# Shaping an antibody Fv against the chaperone SycN

The target is SycN, a type III secretion chaperone from Ramlibacter rhizophilus. The site spans several strands, their neighbouring loops, part of a helix and the C-terminal tail.

Target sequence: MVGEEWLRRLGAELGGAALVPNAEGLCALTFEGVAITLNLHPHAGALTLRSVVGGLPEEGFEALALQLLAASLGPQGLAMDARGVVYLTRHLSGAASRQHPWHEVFTRFARQAAAWQRRLPQPWEH

Starting Fv: VH: EVQLVESGGGLVQPGGSLRLSCAASGFTVSKYVMHWVRQAPGKGLEWVGLINQRLGATIYDPKFQDRATISADNSKNTAYLQMNSLRAEDTAVYYCARLSTWDGDYWGQGTLVTVSS VL: DIQMTQSPSSLSASVGDRVTITCRASRDINNFLNWYQQKPGKAPKVLIYYANKLQEGVPSRFSGSGSGTDYTLTISSLQPEDFATYYCLQEYGSTSTFGQGTKVEIK

Here is the predicted structure of the unmutated complex.
């Protein structure tokens, strides 16, 4: 019950998407051609976004690592799992009453993810 | 030709240890993620863990975290699985594998470990 | 960690039947899901990777579909060589998890 209204409002701002989280508060959608995983905390008004942006390149690995470290201080982060899959993440916490249109947040996130997708290999698409 | 050959299986007493080897040919083991997977007789597949030498990472299923060690010796192009404090339920065929969602999988033939008094 | 629920645990089918096997992940795994076939005494063999990509050399009667948390392996017309055990594997994040397997038996 708590949080259903928040999810409905978020879905409406994203163009009427049906957001159905699993038991852990996770759901997914495609926004502007980018697959985005959401971790939803409606009672706290918090949201974490994650997208796969690519794999670890065979060459230029050290340069990429430095770019990842340099980017880590921003409001978004890059993460990498033990297999070398790279993710773009964004955590949005705090009060949302300050008219942060979620459509603009998702648009910026999706465009940043797409930019990284163009820079990194996508080996699973071959 | 990519090949993986496991060795080091056999009979082990409860409380003992095992060290399995995965000799690789046809590729450089340090450039790929190497996995260990096991299968108890008549049971399903169970992932044990991985090593990614490019990232200096080893990851284990939490079930094995406190008693498994995955390592490699690049001069021998070989990956290893060390398990301690063995129990009867550790009886299984152990496979090494190069798993990838994009350039195919390679599996060894497996090596049987039996934990029994 | 990510749990995989595979169903059914076994099924009986005849040659020519359409067979479907499902896996549900406890969270979104972003299509990082493979399907494997295993025959007794042999190592597993990958059929489908990245949810819906057919591995080279695998017959086109095998297909994968799904996204998010729900994934399906379909065999469009079962052949005698397809009687085996099938597993899904998630490879999202750092860990991997197999489903519990589906044994496909002759009816």
């Amino acid at each position: 019950m708590v949080g259903e209204e928040w999810l409905r409002r978020l879905g409406a701002e994203l163009g009427g998407a049906a957001l159905v989280p699993n038991a852990e508060g996770l759901c997914a959608l495609t926004f502007e051609g980018v697959a985005i995983t959401l971790n939803l905390h409606p009672h706290a008004g918090a949201l974490t976004l994650r997208s796969v942006v690519g794999g670890l390149p065979e060459e230029g690995f050290e340069a990429l690592a430095l770019q990842l470290l340099a980017a880590s201080l921003g409001p978004q982060g890059l993460a990498m799992d033990a297999r070398g899959v790279v993710y773009l993440t964004r955590h949005l916490s705090g009060a949302a009453s300050r008219q942060h249109p979620w459509h603009e947040v998702f648009t910026r996130f999706a465009r940043q993810a797409a930019a990284w997708q163009r820079r990194l290999p996508q080996p699973w698409e071959h | 030709e990519v090949q993986l050959v496991e060795s080091g299986g056999g009979l082990v007493q409860p409380g003992g240890s095992l060290r399995l080897s995965c000799a690789a040919s046809g590729f450089t083991v340090s450039k790929y993620v190497m996995h260990w997977v096991r299968q108890a007789p008549g049971k399903g597949l169970e992932w044990v863990g991985l090593i990614n030498q490019r990232l200096g990472a080893t990851i284990y299923d939490p079930k094995f975290q406190d008693r498994a060690t995955i390592s490699a010796d690049n001069s021998k192009n070989t990956a290893y699985l060390q398990m301690n404090s063995l129990r009867a339920e550790d009886t299984a065929v152990y496979y090494c594998a190069r798993l990838s969602t994009w350039d195919g999988d390679y599996w060894g033939q497996g090596t049987l470990v039996t934990v029994s008094s | 960690d990510i749990q995989m629920t595979q169903s059914p645990s076994s099924l009986s089918a005849s040659v020519g039947d359409r067979v479907t096997i499902t896996c549900r992940a406890s969270r979104d795994i972003n299509n990082f899901l493979n399907w494997y076939q295993q025959k007794p005494g042999k190592a597993p063999k990958v059929l489908i990777y990245y949810a819906n990509k057919l591995q080279e050399g695998v017959p086109s009667r095998f297909s994968g579909s799904g996204s998010g948390t729900d994934y399906t392996l379909t065999i469009s017309s079962l052949q005698p060589e397809d009687f085996a055990t099938y597993y899904c594997l998630q490879e999202y994040g750092s860990t991997s998890t197999f489903g519990q397997g589906t044994k496909v038996e002759i009816k």

All structures here are computer models, and every effect on binding is predicted from them rather than measured. Numbering is sequential along each chain, and binder residues are marked VH or VL. Each design is made from, and compared with, the best so far, called the baseline.

## 1. VL E91S

What happens when serine replaces VL E91, which lies against target R83 and hydrogen-bonds to it through the backbone?

Predicted affinity is about the same, so the baseline stays. Serine keeps the backbone bond, suggesting that the glutamate side chain is dispensable. Elsewhere, contacts with target W124 are lost while others form with G54, G55 and T37.

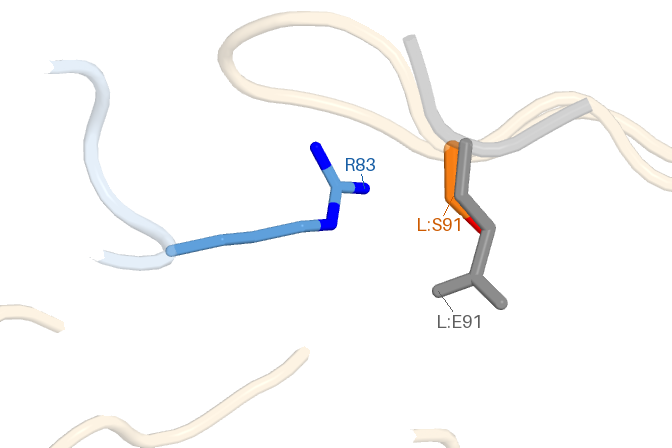
VL E91S beside target R83, with the old side chain in gray, the new one in orange and the target in blue. Dashes in these pictures mark polar contacts in a single prediction; only those that persist from model to model count as bonds in the text.

## 2. VH L50Y

VH L50 in CDR-H2 also rests against target R83. How does tyrosine fare there?

The substitution is predicted to weaken binding and is dropped. The Fv cannot be placed reliably on the target, so its contacts are unknown. The larger, rigid ring may crowd the loop carrying R83.

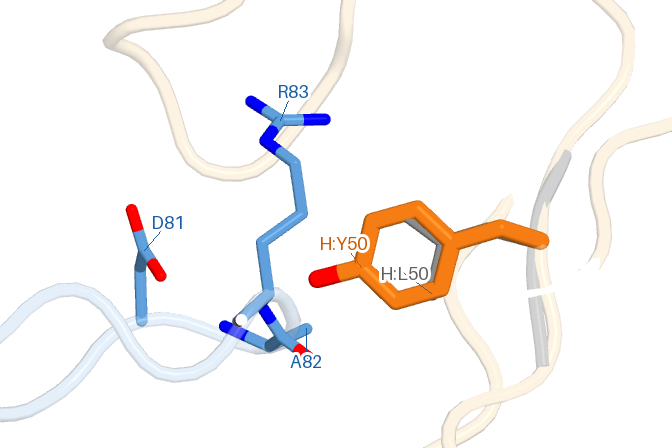
VH L50Y laid onto the earlier design's pose, with target D81, A82 and R83.

## 3. VL E91D

What if VL E91, beside target R83, keeps its charge but is shortened to aspartate?

Predicted affinity falls, and the baseline is unchanged. No dependable model of the complex emerges. Since serine is tolerated, shortness alone is an unlikely cause; a carboxylate held closer to the backbone might disturb CDR-L3.

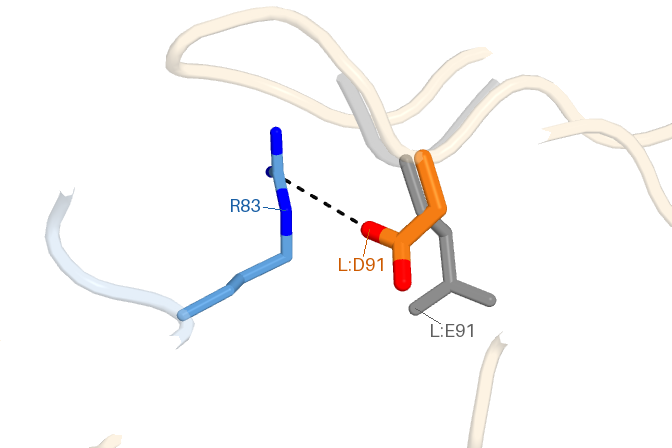
VL E91D with target R83.

## 4. VH W102K

In CDR-H3, VH W102 leans on P123 and W124 of the target's tail. What does lysine do in its place?

It is predicted to strengthen binding, and this design becomes the baseline. The lysine lies along target E125, and VH S100 forms a backbone-to-backbone hydrogen bond with target H126. VL F32 shifts from target W124 to P123, while VL Y49 picks up W124. A flexible, positive side chain plausibly suits the acidic tail, although no salt bridge appears.

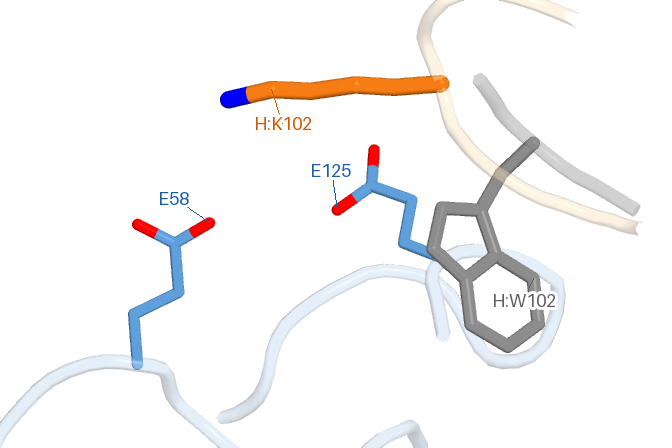
VH W102K with target E58 and E125, the old binder laid onto the new pose.

## 5. VL F32A

The ring of VL F32 in CDR-L1 covers target V52, V85 and P123. What follows when it becomes alanine?

Predicted affinity falls, so phenylalanine stays. Alanine makes no lasting contact with the target, and the bond between VH S100 and target H126 disappears. A methyl group is probably too small to cover this hydrophobic patch.

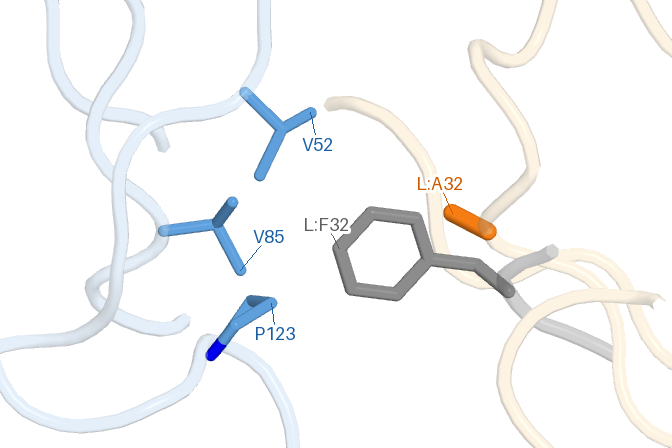
VL F32A with target V52, V85 and P123.

## 6. VH R54G/L55R

In CDR-H2, VH R54 touches target L56 and hydrogen-bonds to the backbone of P57, while VH L55 sits among target L56, F61, M80 and A82. How do glycine and arginine, respectively, compare?

The pair is predicted to weaken binding and is set aside. The binding geometry is too uncertain to read. Arginine may bring charge into a nonpolar patch, and glycine may loosen the loop, but their effects cannot be separated.

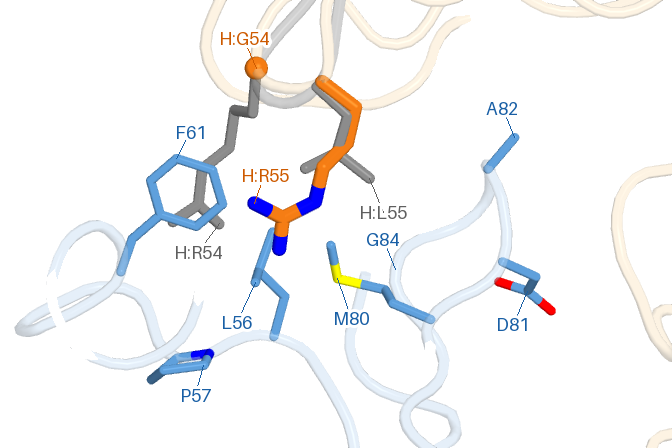
VH R54G/L55R laid onto the earlier design's pose, with target L56, P57, F61, M80, D81, A82 and G84.

## 7. VL E91S/S94N

In the current baseline, VL E91 rests against target R83 and VL S94 only grazes it. What comes of serine at the first position and asparagine at the second?

Predicted affinity rises, and both substitutions are carried forward. Both residues hydrogen-bond to target R83 through their backbones, and VL N94 also nestles against target A82 and bonds to its backbone. VH L50 regains contact with R83, though CDR-H3 lets go of target E125 and H126.

Asparagine's longer reach and amide group seem to suit this loop's exposed backbone. VL E91S alone makes little difference in design 1, which points toward the asparagine, but that comparison uses a different baseline.

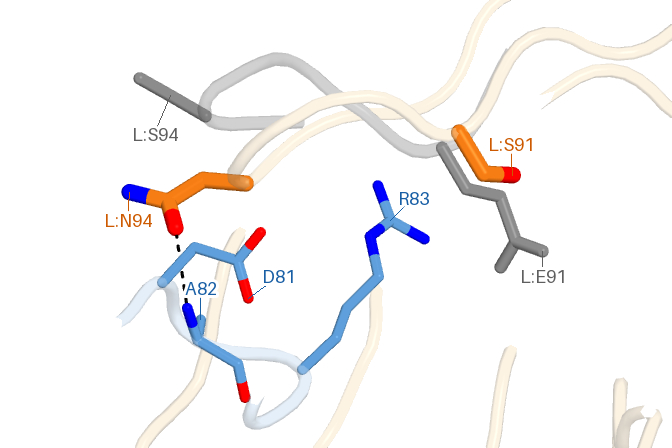
VL E91S/S94N with target D81, A82 and R83.

## 8. VH T101N

VH T101 brushes target W124 and H126. What is the effect of asparagine here?

This substitution is predicted to strengthen binding and joins the baseline. Asparagine settles against target W124, and VL D28 gains close contact with target T37. The flat amide may fit against the indole ring better than branched threonine does.

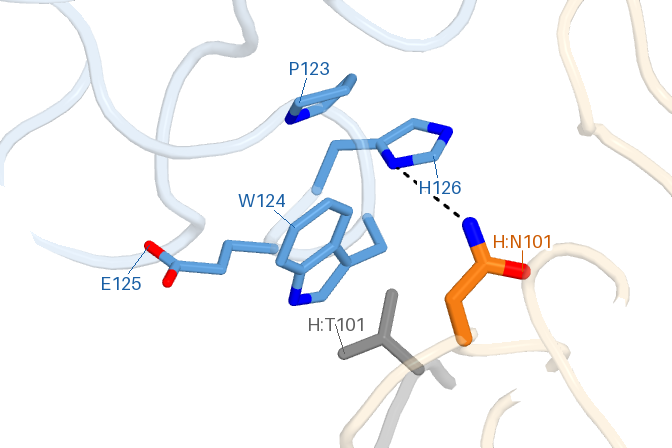
VH T101N with target P123, W124, E125 and H126.

## 9. VL S91A/Y92T

VL S91 bonds to target R83 through its backbone, and VL Y92 lies against target Y87. What if they become alanine and threonine?

Predicted affinity falls sharply, and neither is kept. Alanine preserves the backbone bond, but threonine leaves target Y87 and only skims R83. CDR-L1 also loses its hydrogen bonds to target N22 and T37. Losing the aromatic ring is a plausible cause, though it is not tested alone.

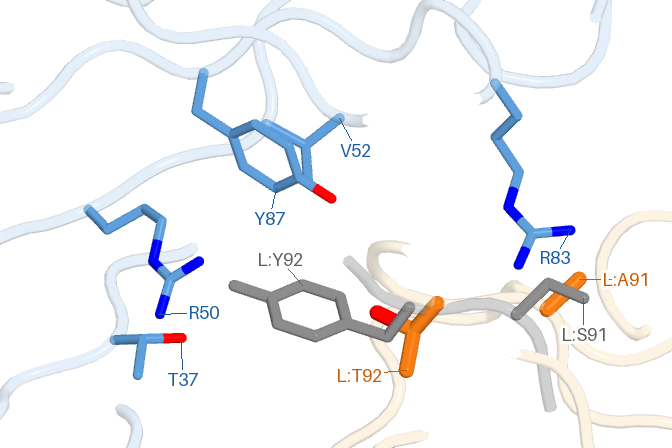
VL S91A/Y92T with target T37, R50, V52, R83 and Y87.

## 10. VL N94M/T95E

VL N94 bonds to the backbone of target A82, and the backbones of VL N94 and T95 both bond to target R83. How do methionine and glutamate fare at these positions?

Together they are predicted to weaken binding greatly, leaving the baseline as it is. The models give no trustworthy arrangement for the complex. Methionine lacks asparagine's hydrogen-bonding amide, and glutamate might be repelled by target D81; either could contribute.

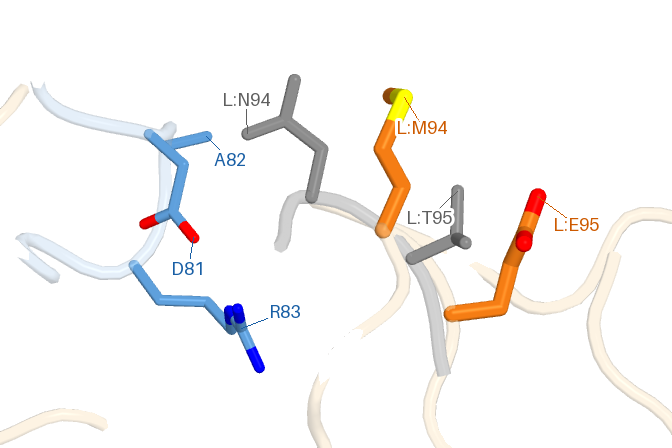
VL N94M/T95E with target D81, A82 and R83.

## 11. VL N30A/Y92F

VL N30 contacts target V52, and VL Y92 contacts target Y87. What do alanine and phenylalanine, respectively, change?

Predicted affinity falls steeply, and the design is discarded. Phenylalanine still meets target Y87 and also reaches R50, but alanine scarcely reaches V52. CDR-L1 loses contacts with target N22, L26 and A28. That loop may have shifted, although the missing tyrosine hydroxyl could matter too.

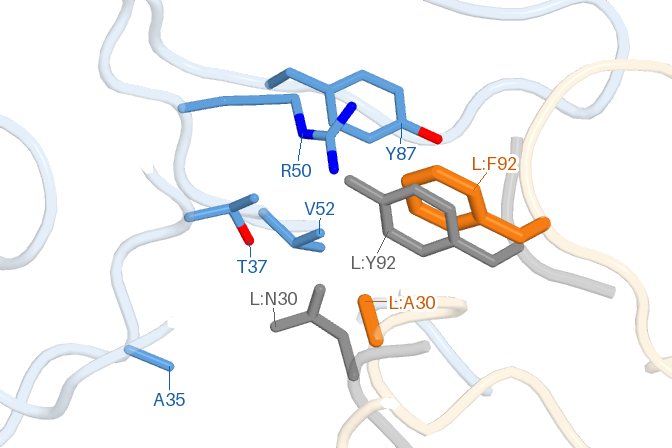
VL N30A/Y92F with target A35, T37, R50, V52 and Y87.

## 12. VH N101T/VL N94S

VH N101 lies against target W124, and VL N94 engages target A82 and R83. What happens when both return to their starting residues?

The reversal is predicted to weaken binding markedly, so both asparagines stay. Threonine makes only glancing contact with target W124 and H126. Serine keeps the backbone bond to R83 but loses A82, as does VH A57. The result agrees with designs 7 and 8, suggesting that both amides help.

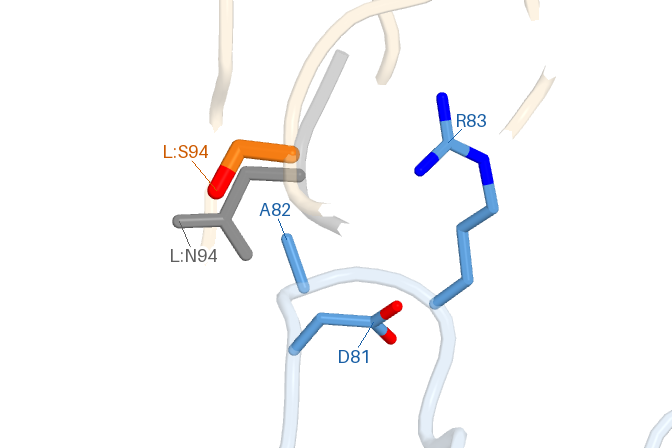
VL N94S with target D81, A82 and R83.

## 13. VH I59V/VL F32W

VH I59 touches target A82, while VL F32 covers target V52, V85 and P123. How does the Fv respond to valine at the first and tryptophan at the second?

Predicted affinity falls a long way, and the baseline holds. Valine hardly reaches target A82. Tryptophan keeps V52 and V85 but trades P123 for W124, which VH N101 no longer contacts. VL Y92 gains a hydrogen bond to target R50, apparently without compensating. A looser fit at A82, crowding near the tail, or both could be responsible.

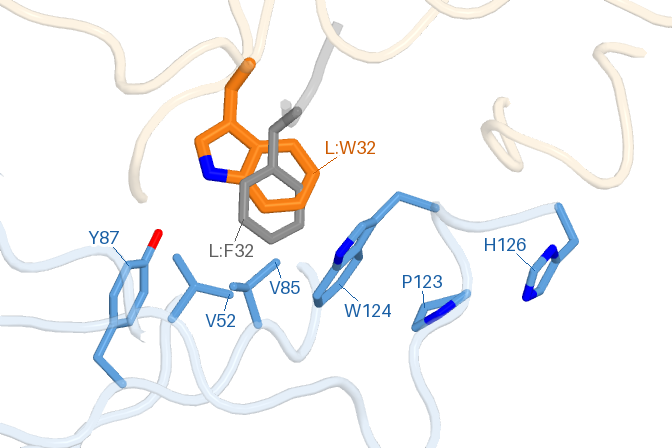
VL F32W with target V52, V85, Y87, P123, W124 and H126.

## 14. VH K31R/VL N94L

VH K31 in CDR-H1 has no persistent target contact, whereas VL N94 bonds to target A82 and R83. What do arginine and leucine, respectively, bring?

They are predicted to weaken binding substantially and are not adopted. With no reliable placement of the Fv, contacts cannot explain the result. Leucine resembles asparagine in size but cannot form side-chain hydrogen bonds, which may matter, though an effect of the arginine is not excluded.

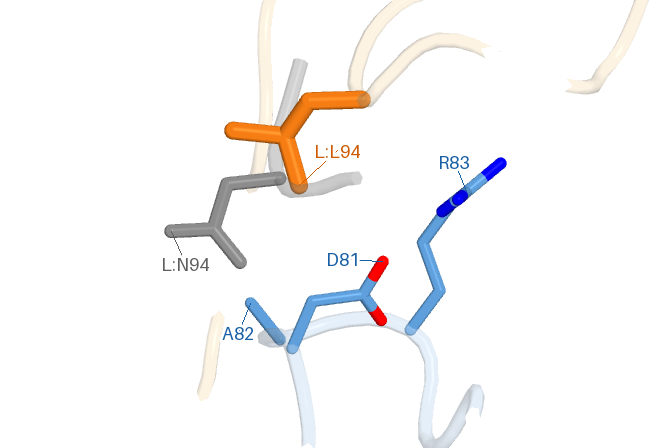
VL N94L with target D81, A82 and R83.

## What does SycN want from a binder?

The best overall is design 8, carrying VH T101N/W102K and VL E91S/S94N. Its predicted binding is far stronger than that of the starting Fv, and its interface is modelled with moderate confidence.

Final Fv: VH: EVQLVESGGGLVQPGGSLRLSCAASGFTVSKYVMHWVRQAPGKGLEWVGLINQRLGATIYDPKFQDRATISADNSKNTAYLQMNSLRAEDTAVYYCARLSNKDGDYWGQGTLVTVSS VL: DIQMTQSPSSLSASVGDRVTITCRASRDINNFLNWYQQKPGKAPKVLIYYANKLQEGVPSRFSGSGSGTDYTLTISSLQPEDFATYYCLQSYGNTSTFGQGTKVEIK

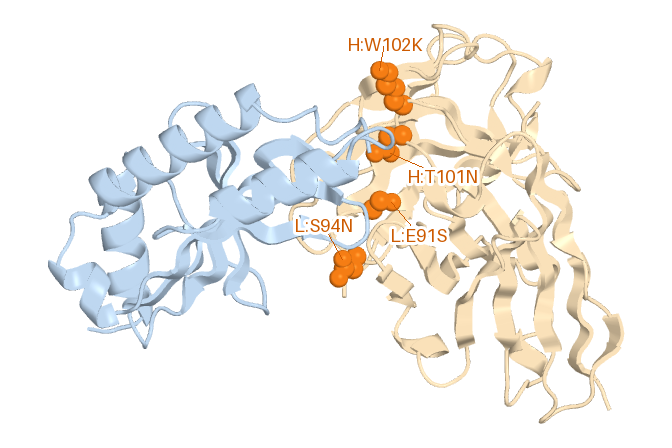
The final complex, with the target in pale blue, the binder in pale orange and the side chains that differ from the start as orange spheres.

The predictions favor a binder that encloses the target's A82–R83 loop. CDR-L3 supplies hydrogen bonds, largely from its backbone, with serine accepted at VL 91 and asparagine preferred at VL 94. Aliphatic side chains at VH 50 and VH 59 complete the enclosure.

Around that loop, they favor leucine at VH 55 against target F61 and M80, phenylalanine at VL 32 over target V52 and V85, and tyrosine at VL 92 against target Y87, with asparagine retained at VL 30. Near the tail, they prefer asparagine at VH 101 against target W124, and lysine over tryptophan at VH 102, even though the lysine's contact with target E125 does not persist.

The clearest things to avoid are tyrosine at VH 50, aspartate at VL 91 and alanine at VL 32, each tested alone. Paired substitutions also argue, less directly, against charge at VH 55 or VL 95, hydrophobic side chains at VL 94, a bulkier ring at VL 32 and removal of the ring at VL 92.